The target is a resolvase/invertase-type recombinase catalytic domain-containing protein from Nocardia: MTKLLPLAYGYLRMDLVDDGDRAEQQITQAAQHLGFQMAAVFREHSPETIVPTAYLDLVCECCRADAHTVIAAPGHLSGMTVPQTVLLDMLATRARAHVREVTL

The starting design is an 84-residue minibinder: GPSIQLKIKVEEDTPKAVRAEGKEIADKTKEEVLKKFGLRVVDEFGDDSAGWWLSILKDEDGRKYVLLLYVDENDVLNIILFER

The site on the target combines loop residues, including Ile50, Val51 and Thr81 to Pro83, with helical residues from Thr53 to Cys60 and from Val86 to Arg94. Much of it is nonpolar, but Asp57, Asp89 and Arg94 carry charges. The binder meets it mainly with side chains from its strands. All structures and binding outcomes here are computed, and none is measured.

Trial 1 changes leucine 54 to phenylalanine in the binder's third strand, where the leucine rests against target Met90. Binding to the target is predicted to be impaired. The ring contacts target Leu56 instead, which suggests that it cannot fill the leucine's place beside Met90. Leu54 stays.

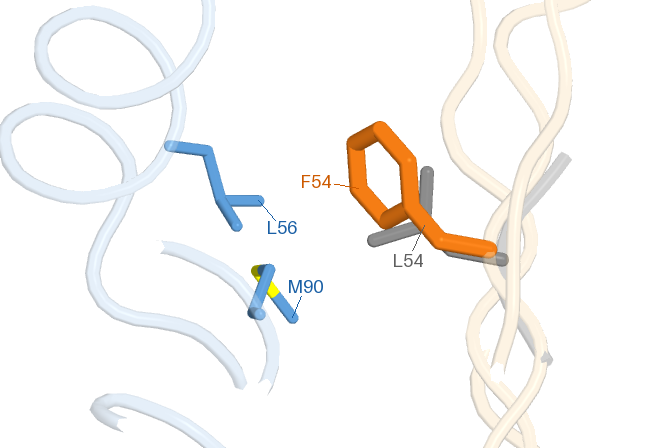
Leucine 54 (gray) to phenylalanine (orange), with target Leu56 and Met90 in blue. Here and below, any dashes link polar atoms that lie close in one sampled model; some don't hold up in repeat predictions, and the text doesn't count them.

Trial 2 changes aspartate 47 to asparagine in the second strand, where the aspartate lies against target Asp89. Predicted affinity is greatly improved. Asn47 forms a hydrogen bond to Asp89, and binder Phe45 gains contact with target Val59. The likely reason is that an amide of nearly the same size removes the repulsion between two negative charges and supplies a hydrogen bond donor. This variant becomes the best design so far.

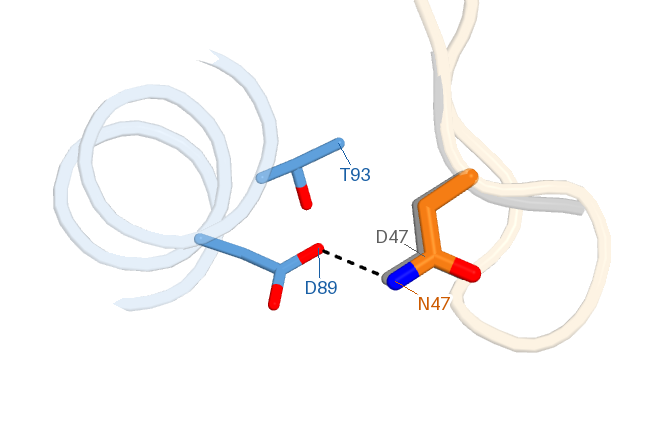
Aspartate 47 to asparagine, with target Asp89 and Thr93.

Trial 3 changes isoleucine 56 to glutamine in the third strand, where the isoleucine only grazes target Cys60. In the prediction, the variant looks like a better binder than the best design so far. Gln56 lies against target Leu56, perhaps because its longer, more flexible side chain reaches a surface that isoleucine misses. The replacement is carried forward.

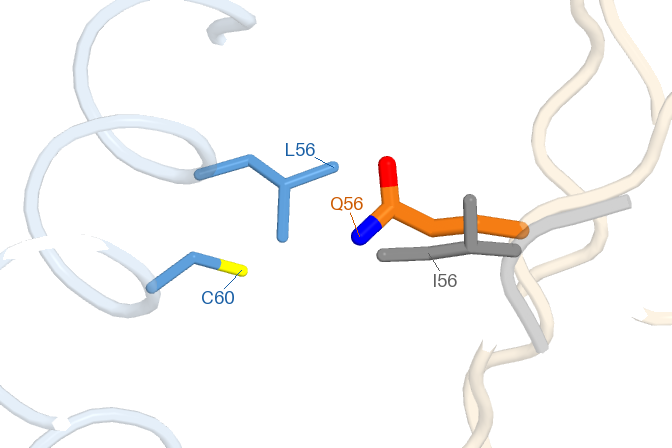
Isoleucine 56 to glutamine, with target Leu56 and Cys60.

Trial 4 changes serine 49 to aspartate at a loop position that makes no lasting contact with the target. Modelled binding is preserved. The aspartate finds no steady partner either, so its charge probably lies too far away to matter. Ser49 stays.

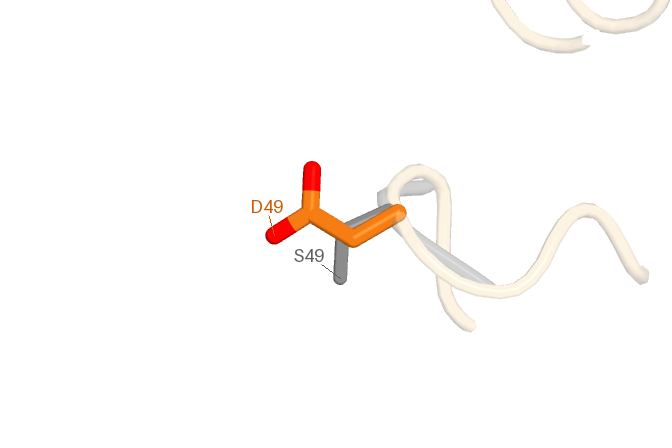
Serine 49 to aspartate, with no target residue near enough to draw.

Trial 5 changes leucine 68 to methionine in the fourth strand, where the leucine touches target Val82 and Met90. Computed affinity is essentially unaltered. The methionine touches target Val51 and Met90, and binder Phe45 also reaches Met90. One nonpolar arrangement appears to substitute for another, and Leu68 is retained.

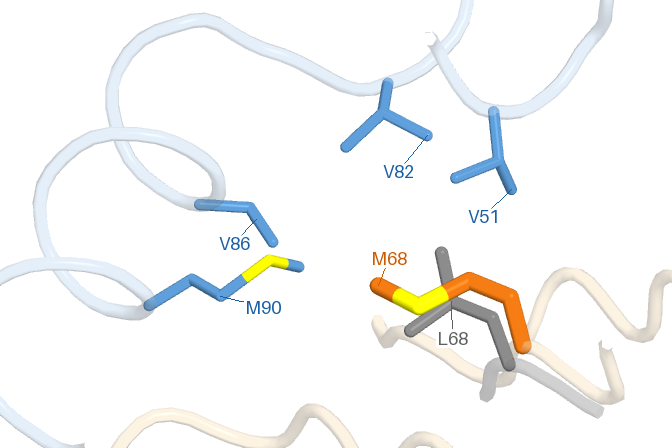
Leucine 68 to methionine, with target Val51, Val82, Val86 and Met90.

Trial 6 changes phenylalanine 45 to glutamine in the second strand, where the ring lies against target Arg94. The variant is predicted to be a far worse binder than the best design so far. It cannot be placed reliably on the target, so its contacts are unknown. A broad ring against the arginine side chain plausibly provides an anchor that a smaller, polar amide cannot. Phe45 stays.

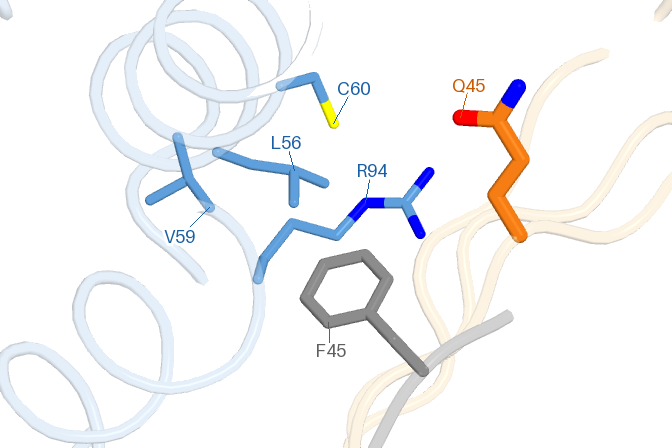
Phenylalanine 45 to glutamine, laid onto the earlier design's pose, with target Leu56, Val59, Cys60 and Arg94.

Trial 7 changes phenylalanine 82 to glutamine in the fifth strand, where the ring contacts target Val51 and Thr53. Binding is predicted to be improved. Gln82 still touches Val51 and forms hydrogen bonds to the backbone of target Ile50 and Val51, while binder Arg84 gains contact with Thr53. The amide probably helps by pairing with backbone groups in the loop that a phenyl ring cannot satisfy. The replacement is carried forward.

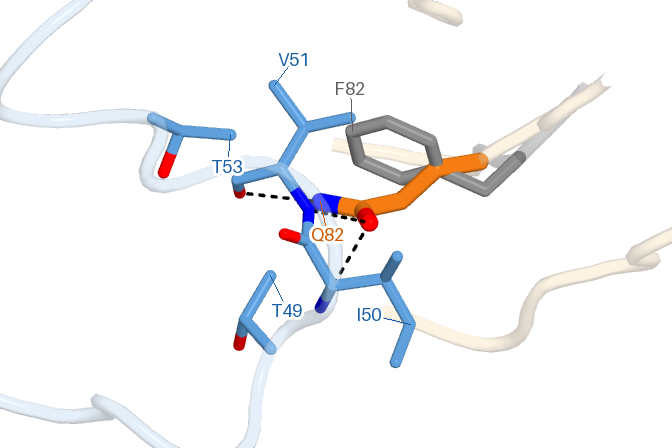
Phenylalanine 82 to glutamine, with target Thr49, Ile50, Val51 and Thr53.

Trial 8 changes glutamine 5 to aspartate in the first strand, where the glutamine rests on target Ile50. Expected affinity is about the same. The aspartate also rests on Ile50, suggesting that this contact tolerates a shorter, charged side chain. Gln5 stays.

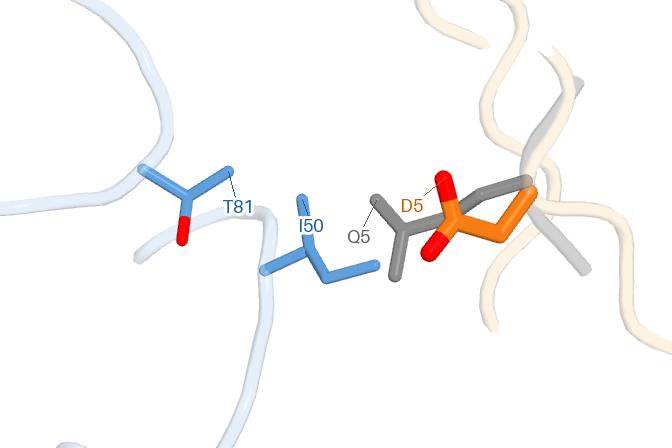
Glutamine 5 to aspartate, with target Ile50 and Thr81.

Trial 9 changes glycine 46 to glutamine in the second strand, where the glycine scarcely reaches target Thr93. As modelled, the variant binds neither better nor worse than the best design so far. Contact with Thr93 remains marginal. Binder Phe45 gains target Met90, while it and binder Gln56 both lose target Leu56, a rearrangement with little apparent net effect. Gly46 stays.

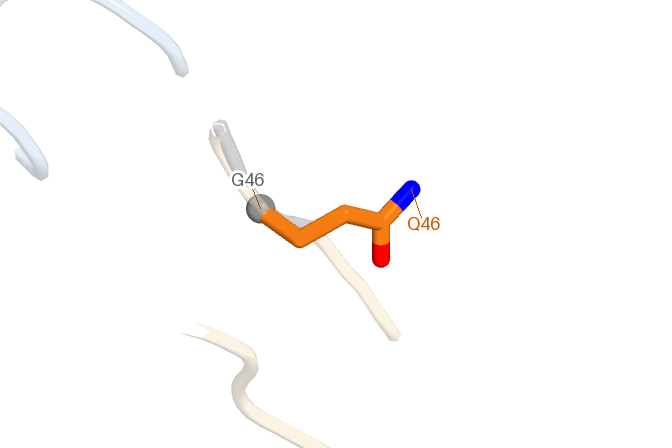
Glycine 46 to glutamine, with no target residue near enough to draw.

Trial 10 changes aspartate 43 to glutamate in the second strand, where the aspartate forms a salt bridge with target Arg94. Predicted binding is preserved. The longer acid keeps the salt bridge, which is probably what counts. Elsewhere, binder Asn47 gains a hydrogen bond to target Thr93, while binder Phe45 and Leu68 lose target Leu56 and Met90, respectively. Asp43 is retained.

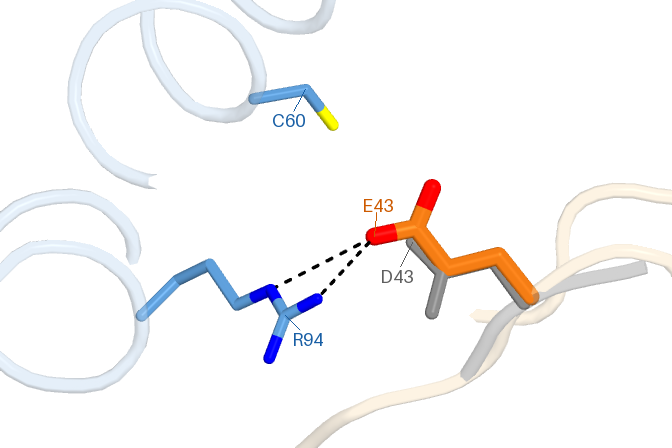
Aspartate 43 to glutamate, with target Cys60 and Arg94.

Trial 11 changes phenylalanine 45 to tryptophan. In the best design so far, this ring touches target Leu56 and Arg94. Computed affinity is essentially unaltered. Trp45 lies against target Cys60 and Arg94 and forms a hydrogen bond to the backbone of target Met90, but binder Leu54 loses Met90 and binder Gln56 loses Leu56. Together with the glutamine result, this suggests that a ring against Arg94 matters more than the ring's size. Phe45 stays.

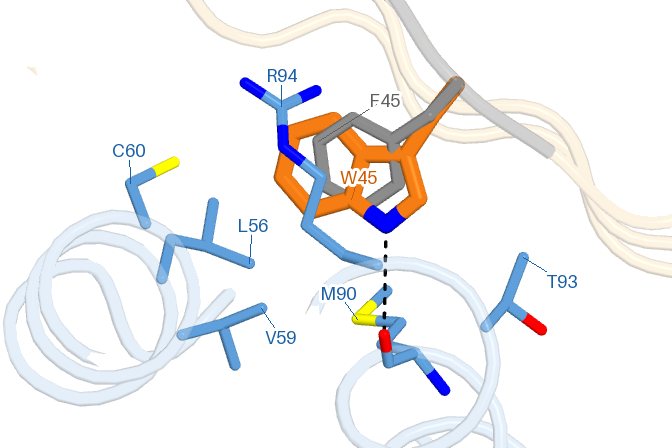
Phenylalanine 45 to tryptophan, with target Leu56, Val59, Cys60, Met90, Thr93 and Arg94.

Trial 12 changes glycine 46 to tyrosine, again at the position that grazes target Thr93. In the prediction, the variant looks like neither a better nor a worse binder. Tyr46 also only grazes Thr93, and the neighboring contacts shift as they do with glutamine. Added bulk here seems to find little to hold, and Gly46 stays.

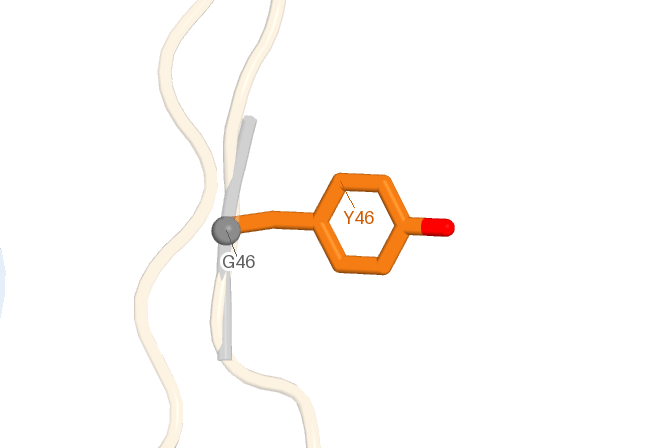
Glycine 46 to tyrosine, with no target residue near enough to draw.

Trial 13 changes arginine 84 to lysine at the binder's C terminus. The arginine touches target Thr53, donates a hydrogen bond to its backbone and forms a salt bridge with target Asp57. Binding is expected to be preserved. Lysine keeps the Thr53 contact and the salt bridge, so the lost hydrogen bond appears dispensable. Arg84 is retained.

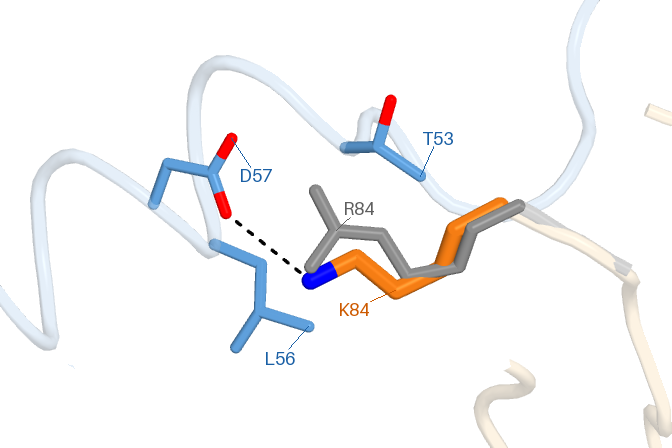
Arginine 84 to lysine, with target Thr53, Leu56 and Asp57.

Trial 14 changes glutamate 44 to arginine in the second strand, where the glutamate has only marginal contact with target Arg94. Modelled affinity is about the same. The arginine's contact is just as marginal, probably because successive strand residues point to opposite faces, and binder Asp43 and Phe45 occupy the face toward the target. Glu44 stays.

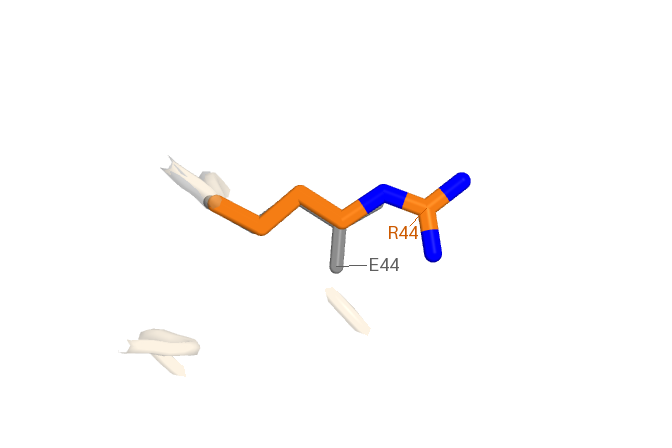
Glutamate 44 to arginine, with target Arg94.

Trial 15 changes serine 3 to phenylalanine in the first strand, where the serine just brushes target Ile50. The variant is predicted to bind about as well as the best design so far. The ring makes fuller contact with Ile50, and the contacts do not explain why this brings no gain. Ser3 stays.

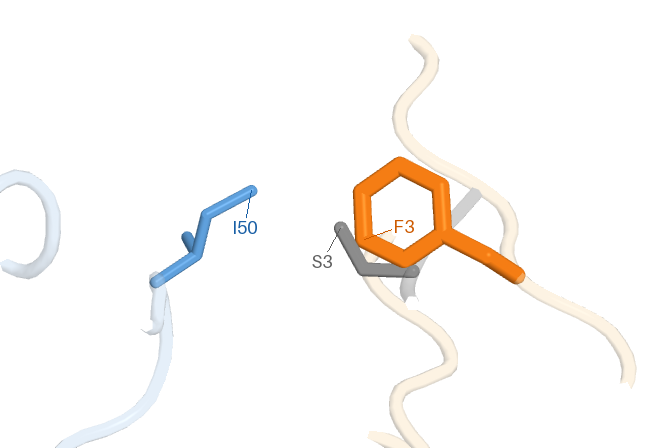
Serine 3 to phenylalanine, with target Ile50.

Trial 16 changes isoleucine 80 to valine in the fifth strand, where the isoleucine touches target Ile50 and Val51. Computed binding is preserved. The shorter valine keeps only Ile50, perhaps at little cost because other binder residues also cover Val51. Ile80 is retained.

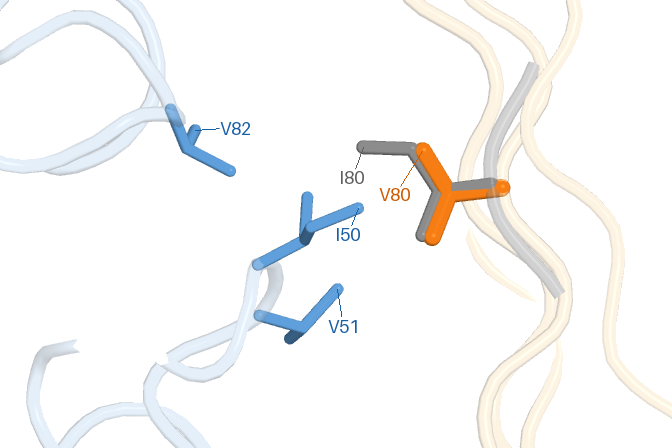
Isoleucine 80 to valine, with target Ile50, Val51 and Val82.

The best design overall combines aspartate 47 to asparagine, isoleucine 56 to glutamine and phenylalanine 82 to glutamine. It is predicted to bind far better than the starting design, and its interface is modelled with confidence.

Its sequence is: GPSIQLKIKVEEDTPKAVRAEGKEIADKTKEEVLKKFGLRVVDEFGNDSAGWWLSQLKDEDGRKYVLLLYVDENDVLNIILQER

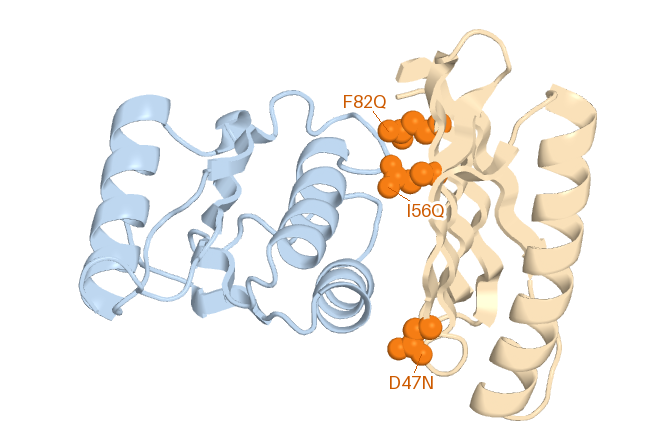
The whole final complex, with the target in pale blue, the binder in pale orange and the side chains that differ from the start as orange spheres.

Against this target, the predictions favor a largely nonpolar strand surface with well-placed amides. Binder position 45 calls for an aromatic ring against target Arg94, and position 47 for a neutral hydrogen bond donor beside target Asp89. Glutamine suits position 56, where it reaches target Leu56, and position 82, where it bonds to the backbone of target Ile50 and Val51. Leucine at 54 and leucine or methionine at 68 cover target Met90. Binder Trp52 and Tyr70 contact the surface around target Val86, although no trial tests them. Either acid at 43 pairs with target Arg94, and arginine or lysine at 84 pairs with target Asp57.

The predictions argue against a negative charge at binder position 47, giving up the ring at 45, and phenylalanine at 54 or 82. The replacements tried at positions 3, 5, 44, 46, 49 and 80 are tolerated but offer no predicted gain.